# Tuning a minibinder against a Vibrio acyl-CoA synthetase

The target is an acyl-CoA synthetase from Vibrio.

Target sequence: MKTFITIAAGLLTTFAVSAAQLETVHRDTMLTSDSFGTKSEALNAGFNMYESLNTASNRQLRSKLTTFADNVVGGISVESAQVRIEEVPVSRNKIEYRAVVDVDYNYKARRSND

Starting binder: SPEEEEKVEAYRDDLRTYLNQLLKRNISPEVRAKVDRLLKAIESVNSAAILKLIPKMLDVYERNKLPESVLNAILDTALAIIKAAQ

Co-folded model of the target and the binder:
């Protein structure tokens, strides 16, 4: 009489382990200076804004770059920043200047449940 | 709780940052006035739900590069939500 060890095929319980839903969010924005009477003043303001982005801590980046209430995980990464000057006509005979810093940035965000 | 208050303030800071950026753009006097009113109104909002909802509406405007008329409508909606919650 042969004894068979029947391995009862128990249902393999497959635990569906949901990976944390982290998405990379890419954004672009414009940071705009006040206007000035000269291009030189506007350029200086623009490059001060540019330099502050490059030296900013993660906390400082959070205060400068909005995440639109995303649930951010980790820090914000600045991909690029470029300074340009805009003319601001203030009267028929007068132009002021302002700097615009075009910023591309990204971060990881978790899907919000509520 | 201190943790919930910290979250609420973080949401307020994020929204304040964006609204201040809007004020520096070439927007109409009407829209500018509504941004100013919203900046003041959010200082007394303690609802995390409201402080999360408003930026989500503004994100639609910003991400899709919609016209100023949409921003104007979003600002009206945001101010109405805050008023209704008071």
């Amino acid at each position: 009489m042969k004894t068979f060890i029947t391995i009862a095929a128990g249902l393999l319980t497959t635990f569906a382990v949901s990976a944390a839903q982290l998405e990379t969010v890419h954004r672009d924005t414009m940071l705009t200076s006040d206007s000035f009477g000269t291009k030189s003043e506007a350029l200086n303001a623009g490059f001060n804004m540019y330099e502050s982005l490059n030296t900013a801590s993660n906390r400082q980046l959070r205060s400068k770059l909005t995440t639109f209430a995303d649930n951010v995980v980790g820090g914000i990464s600045v991909e690029s920043a470029q300074v340009r000057i805009e003319e601001v006509p203030v009267s028929r005979n007068k132009i002021e200047y302002r700097a615009v810093v075009d910023v591309d940035y990204n971060y990881k965000a978790r899907r919000s449940n509520d | 709780s201190p943790e919930e208050e910290e979250k609420v303030e973080a949401y307020r800071d994020d929204l304040r940052t964006y609204l201040n950026q809007l004020l520096k753009r070439n927007i109409s006097p009407e829209v500018r006035a509504k941004v100013d009113r919203l900046l003041k109104a959010i200082e007394s909002v303690n609802s995390a739900a409201i402080l999360k909802l408003i930026p989500k509406m503004l994100d639609v405007y910003e991400r899709n590069k919609l016209p100023e008329s949409v921003l104007n409508a979003i600002l009206d909606t945001a101010l109405a939500i805050i008023k209704a919650a008071q």

All structures and binding outcomes described here come from computation, and none has been measured.

## 1. D14E/L58F

Binder D14, in helix 1, hydrogen-bonds along the target's T66–A69 loop, while L58, in helix 3, grazes target F68. Predicted affinity falls, so the starting design remains the running best. F58 rests against target F68, and E14 bonds to target T67 and A69 but releases T66 and F68. Either mutation could be responsible.

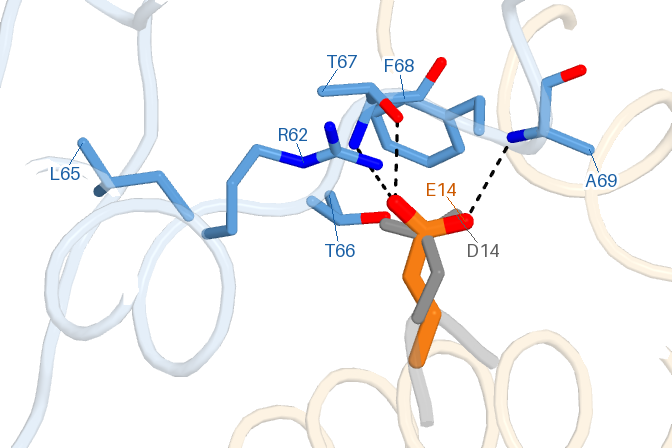
D14E beside target T66–A69, with the old side chain gray, the new one orange and target residues blue. These views use one predicted model apiece and draw its polar contacts as dashes; the text follows the consensus of the predictions, so the two can differ.

## 2. D59M/K65N

Binder D59, in helix 3, forms a salt bridge with target R27 and touches F68; K65, in a binder loop, pairs with target D28. Predicted affinity falls sharply. The model finds no reliable binding mode, plausibly because both charge pairs are removed.

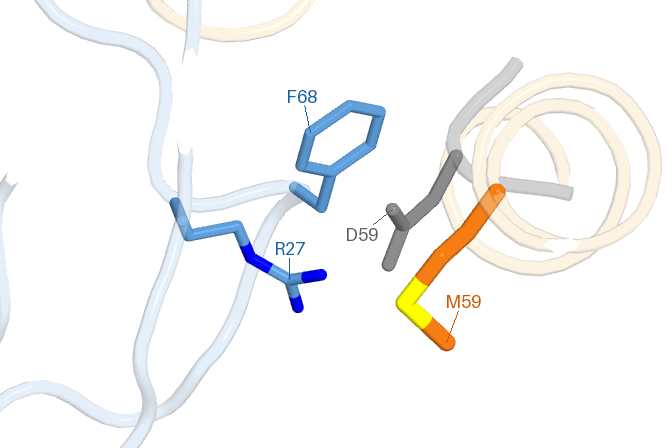
D59M near target R27 and F68.

## 3. K56R/R63T

Binder K56 bonds to the target's F68 backbone, touches A69 and pairs with D70. Binder R63 lies near the like-charged target R27. Predicted affinity is essentially unchanged, and neither mutation is kept. Both new side chains only brush the target, so relief of repulsion may offset the lost lysine contacts.

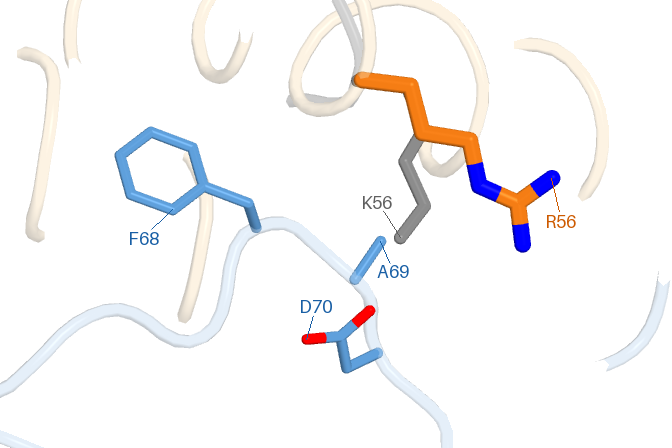
K56R beside target F68, A69 and D70.

## 4. R25N/K52I/K56L

Binder loop residue R25 grazes target T29 and M30, while the binder's K52 touches target A69 and its K56 holds target F68–D70. By the model, this candidate is far less likely to bind. Its placement is uncertain, but leucine cannot supply the salt bridge of K56, which may contribute.

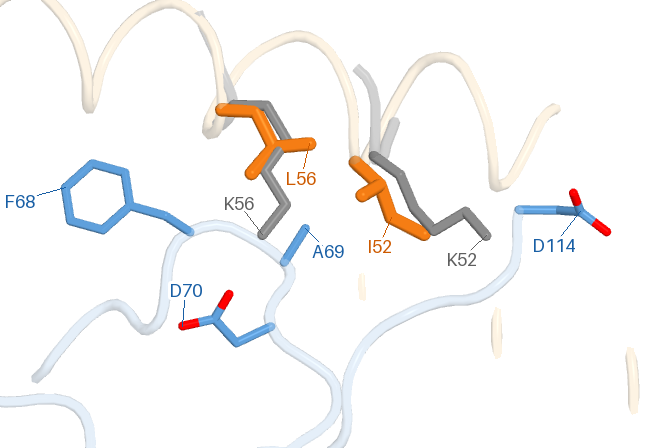
K56L and K52I overlaid on the earlier pose, near target F68–D70 and D114.

## 5. N26Q/D59P

Binder loop residue N26 lightly contacts target R98, and binder D59 pairs with target R27. Predicted affinity falls steeply, and no dependable complex emerges. Proline removes the charge and may also distort helix 3.

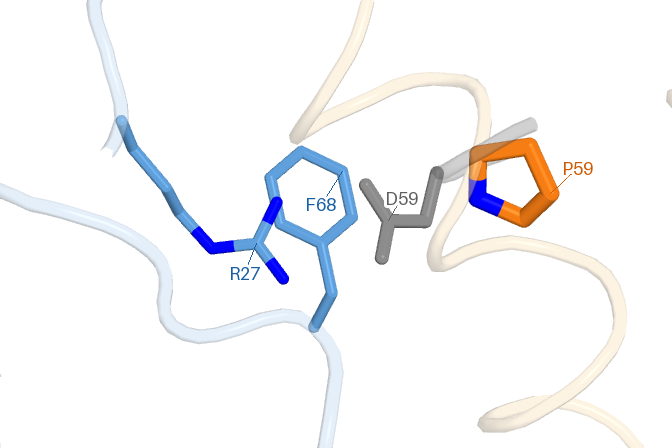
D59P overlaid on the earlier pose, near target R27 and F68.

## 6. K56L/E62D

Binder K56 engages target F68–D70, and binder E62 lies against target F68. The model makes binding much less likely and leaves the geometry unresolved. Losing the lysine is again a suspect, although the shorter acid at 62 could also matter.

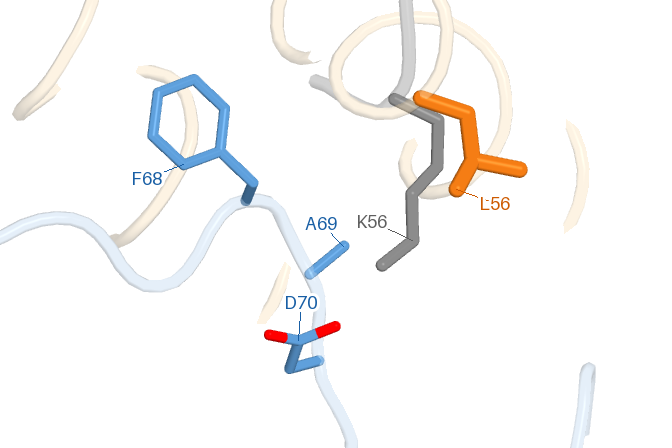
K56L beside target F68, A69 and D70.

## 7. T17W/Y18N/D59Y

In binder helix 1, T17 bonds to the target's S63 backbone and touches K64, while Y18 covers target T66 and F68. Binder D59 pairs with target R27. Predicted affinity falls a long way, with no trustworthy structure to inspect. Losing both the Y18 ring and a salt bridge is a plausible cause.

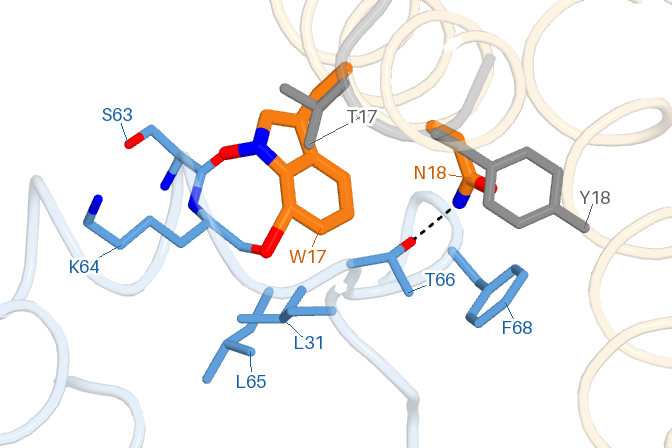
T17W and Y18N near target L31, S63–T66 and F68.

## 8. T17N/Y18V/Q21S

Binder T17 contacts target S63 and K64, Y18 meets target T66 and F68, and Q21 leans on target L31. The candidate is far less likely to bind, by the model, and cannot be placed with confidence. Smaller side chains at 18 and 21 may leave helix 1 poorly seated.

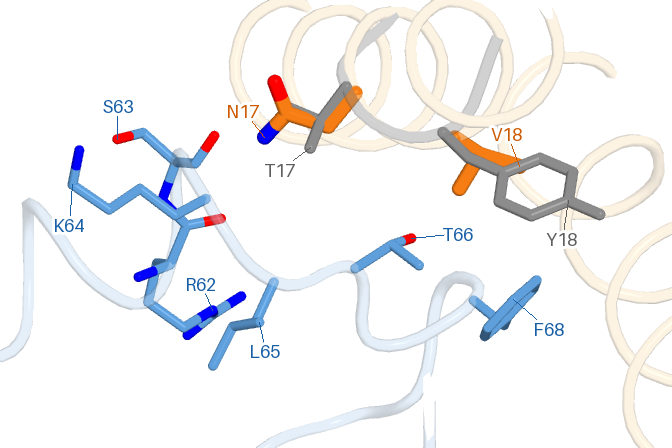
T17N and Y18V overlaid on the earlier pose, near target R62–T66 and F68.

## 9. K40E/P55L

Binder K40, in helix 2, has no stable target contact; P55, in helix 3, sits against target F68 and A69. Predicted affinity rises, and this candidate becomes the running best. L55 keeps both partners, while binder E62 gains a hydrogen bond to target T29 and binder D14 loses its bonding to target T66. Leucine probably suits both the helix and this nonpolar patch, though its effect is not separated from K40E.

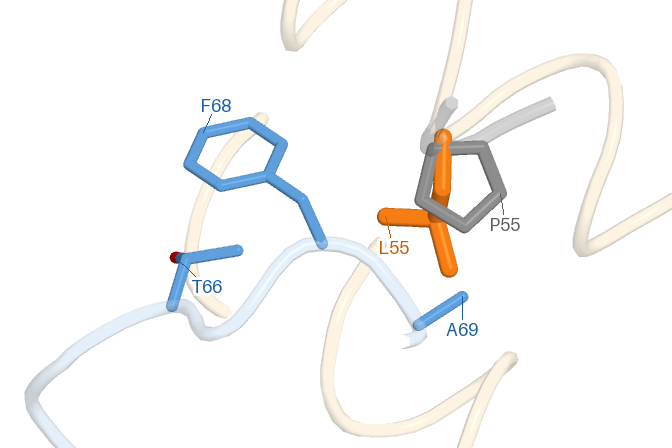
P55L beside target T66, F68 and A69.

## 10. T17L/K52N

Binder T17 meets target S63 and K64, and binder K52 touches target A69 and D114. Predicted affinity holds level, and the running best stands. L17 spreads across target S63–T66 without the hydrogen bond, while N52 scarcely reaches target A69. Added packing may balance the losses.

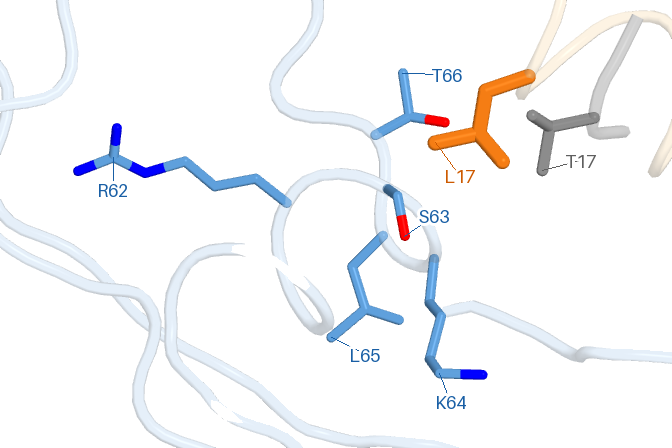
T17L along target R62–T66.

## 11. Q21F/K52M/D59V

Binder Q21 touches target L31, K52 meets target A69 and D114, and D59 pairs with target R27. Predicted affinity falls heavily, and the new contacts cannot be assigned. The result fits a need for aspartate at 59, although the other mutations cloud that inference.

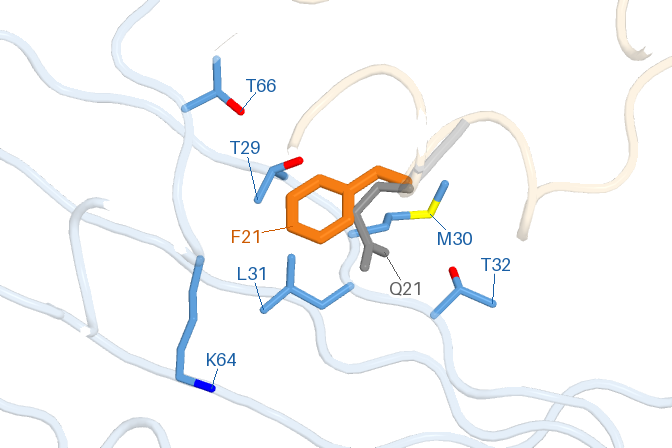
Q21F overlaid on the earlier pose, near target T29–T32, K64 and T66.

## 12. Y11L/K24A

In binder helix 1, Y11 touches target A69, while K24 contacts the target's T32, pairs with D34 and makes a backbone hydrogen bond to R98. The model rates binding as less likely. L11 retains target A69, and A24 touches and bonds to target T32. The links to target D34 and R98 vanish, as does binder E62's bond to target T29, which may explain the decline.

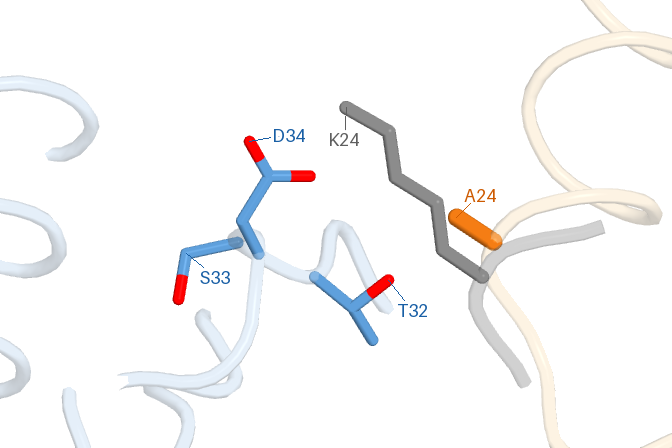
K24A beside target T32, S33 and D34.

## 13. K52A/E62M

Binder K52 touches target A69 and D114; binder E62 bonds to target T29 and rests on F68. Predicted affinity falls. M62 keeps the packing without the hydrogen bond, and A52 hardly reaches the target. A new contact between binder T17 and target T66 apparently cannot compensate.

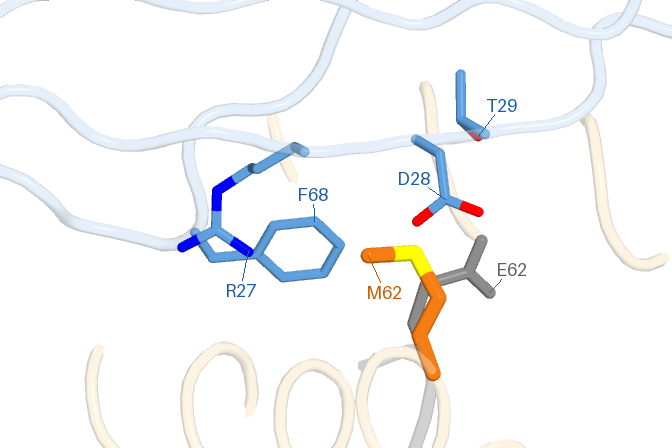
E62M near target R27–T29 and F68.

## 14. D14Q/E43K/L53R

Binder D14 touches target T66 and bonds to the T67–A69 backbone; binder E43 and L53 have no lasting target contacts. Predicted affinity stays about the same, and the mutations are dropped. Q14 still bonds to the backbone of target F68 and A69, while K43 and R53 gain no partners. Hydrogen bonding may matter more than charge at 14.

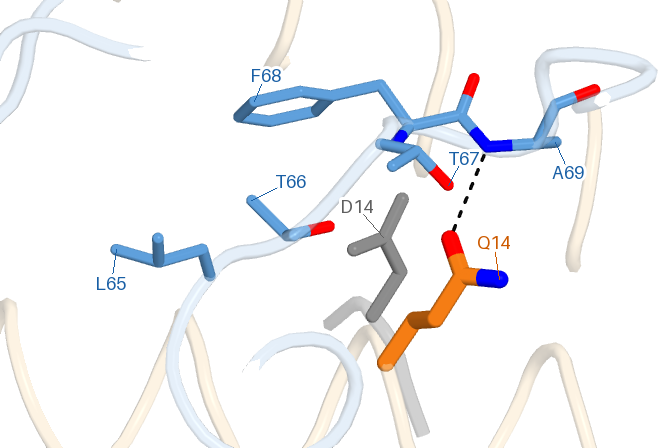
D14Q along target L65–A69.

## 15. Y11W/D59N

Binder Y11 lies on target A69, and binder D59 engages target R27 and F68. By the model, binding becomes far less likely. Both new residues keep these partners, but N59 offers target R27 only a hydrogen bond, and binder E62 releases target T29. Since asparagine nearly preserves the shape, the missing charge is a likely cause, though the bulkier W11 may contribute.

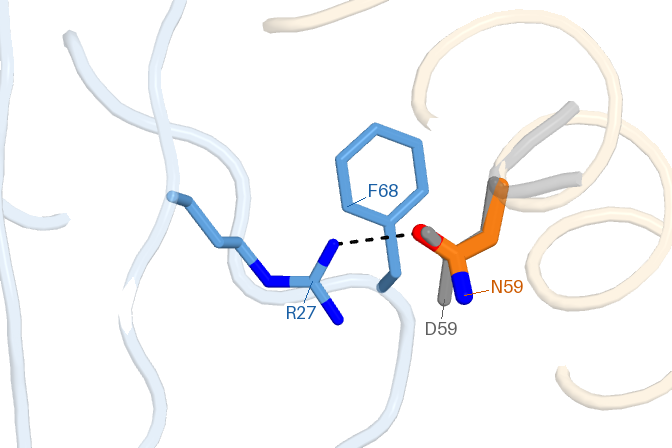
D59N beside target R27 and F68.

## 16. K24I/N26D

Binder K24 engages target T32, D34 and R98, while binder N26 skims R98. Predicted affinity falls sharply. I24 keeps only target T32, and D26 has no steady partner. Binder Q21 and R25 also lose contacts with target T29–L31, suggesting that this end of helix 1 and its loop loosen together.

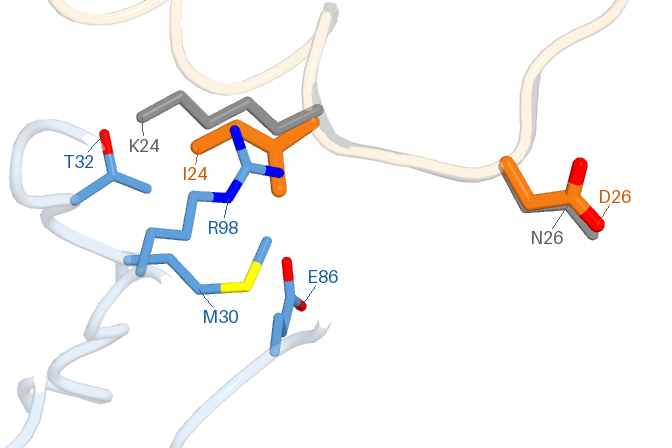
K24I and N26D near target M30, T32 and R98, with the old binder overlaid on the new pose.

## 17. Y18H/R25P

Binder Y18 covers target T66 and F68, and binder R25 now bonds to target T29 and touches M30. The model finds this candidate much less likely to bind. H18 keeps its partners, but P25 lies against target R98 instead. Binder D14 regains a bond to target T66, yet binder positions 25 and 62 both lose target T29, which probably costs more.

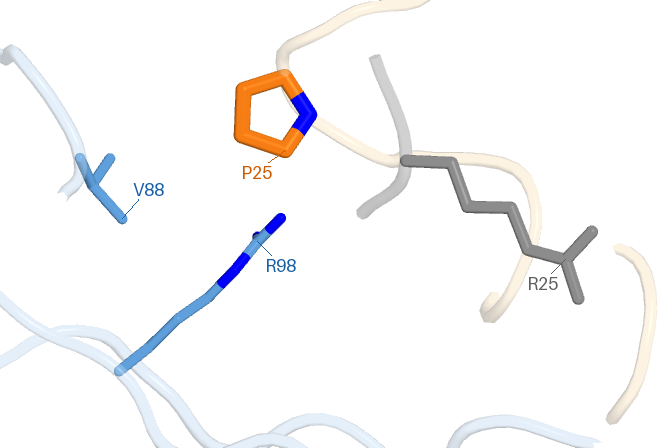
R25P near target V88 and R98, with the old binder overlaid on the new pose.

## 18. A10Q/D14E

Binder A10 has no stable target contact, while D14 touches target T66 and bonds to the T67–A69 backbone. Predicted affinity rises, and both mutations enter the running best. E14 keeps the backbone bonds and adds one to target T67; Q10 brushes target R62 and D70. D14E also appeared in candidate 1, without the F68 bond, so its value may depend on its neighbors, or the partner mutations may drive both results.

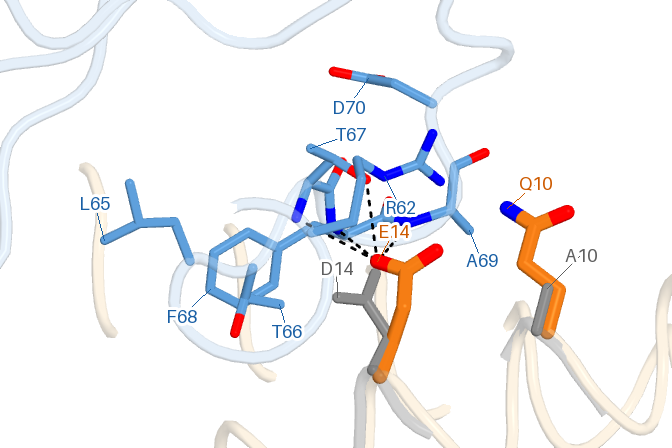
D14E and A10Q near target R62 and L65–D70.

## 19. P2S/T17N/L23R

Binder T17 bonds to the target's S63 backbone and touches K64; binder P2 and L23 lack steady target contacts. Predicted affinity rises, giving a new running best. N17 keeps the bond and rests on target S63, while S2 and R23 gain no partners. Binder Q21 switches its hydrogen bond from the target's K64 backbone to that of T32, and binder K24 again pairs with target D34. Helix 1 may sit better, despite binder R32 approaching the like-charged target R98, but no single mutation can be credited.

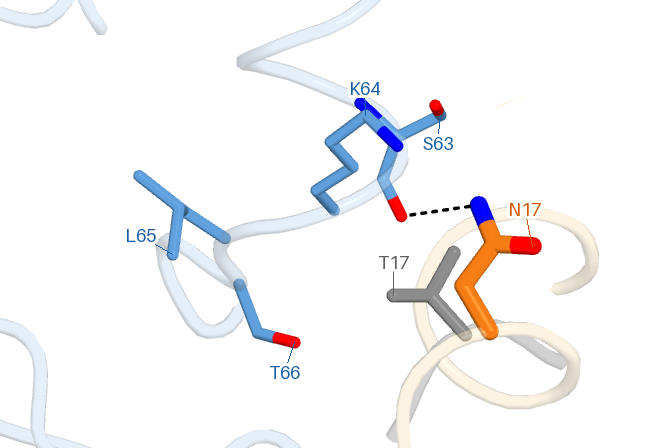
T17N beside target S63–T66.

## The final design and what the target favors

Candidate 19 is the overall best. It carries P2S/A10Q/D14E/T17N/L23R/K40E/P55L and, by the model, is far more likely to bind than the starting design.

Final binder: SSEEEEKVEQYRDELRNYLNQLRKRNISPEVRAKVDRLLEAIESVNSAAILKLILKMLDVYERNKLPESVLNAILDTALAIIKAAQ

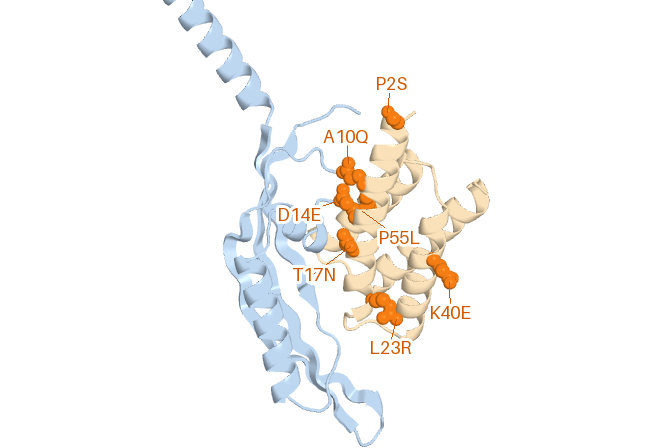
The final complex, with the target pale blue, the binder pale orange and mutated side chains as orange spheres.

The predictions favor a binder that surrounds target F68 and A69 with aromatic or nonpolar side chains, here Y11, Y18 and L55. Polar binder residues secure the nearby backbone: E14 at target T67–A69, N17 at target S63, and K56 at target F68, with a salt bridge to D70.

Along target R27–D34, they favor complementary charges and hydrogen bonds. Binder D59 pairs with target R27, K65 with target D28, and K24 with target D34, while binder R25 and E62 both bond to target T29.

The clearest thing to avoid is losing the acid at binder position 59, since predicted affinity falls sharply in every candidate that does. The predictions also disfavor nonpolar replacements for binder K24, K56 or E62, smaller residues at 18, and proline at 25. Because mutations always come in groups here, each of these preferences remains an inference.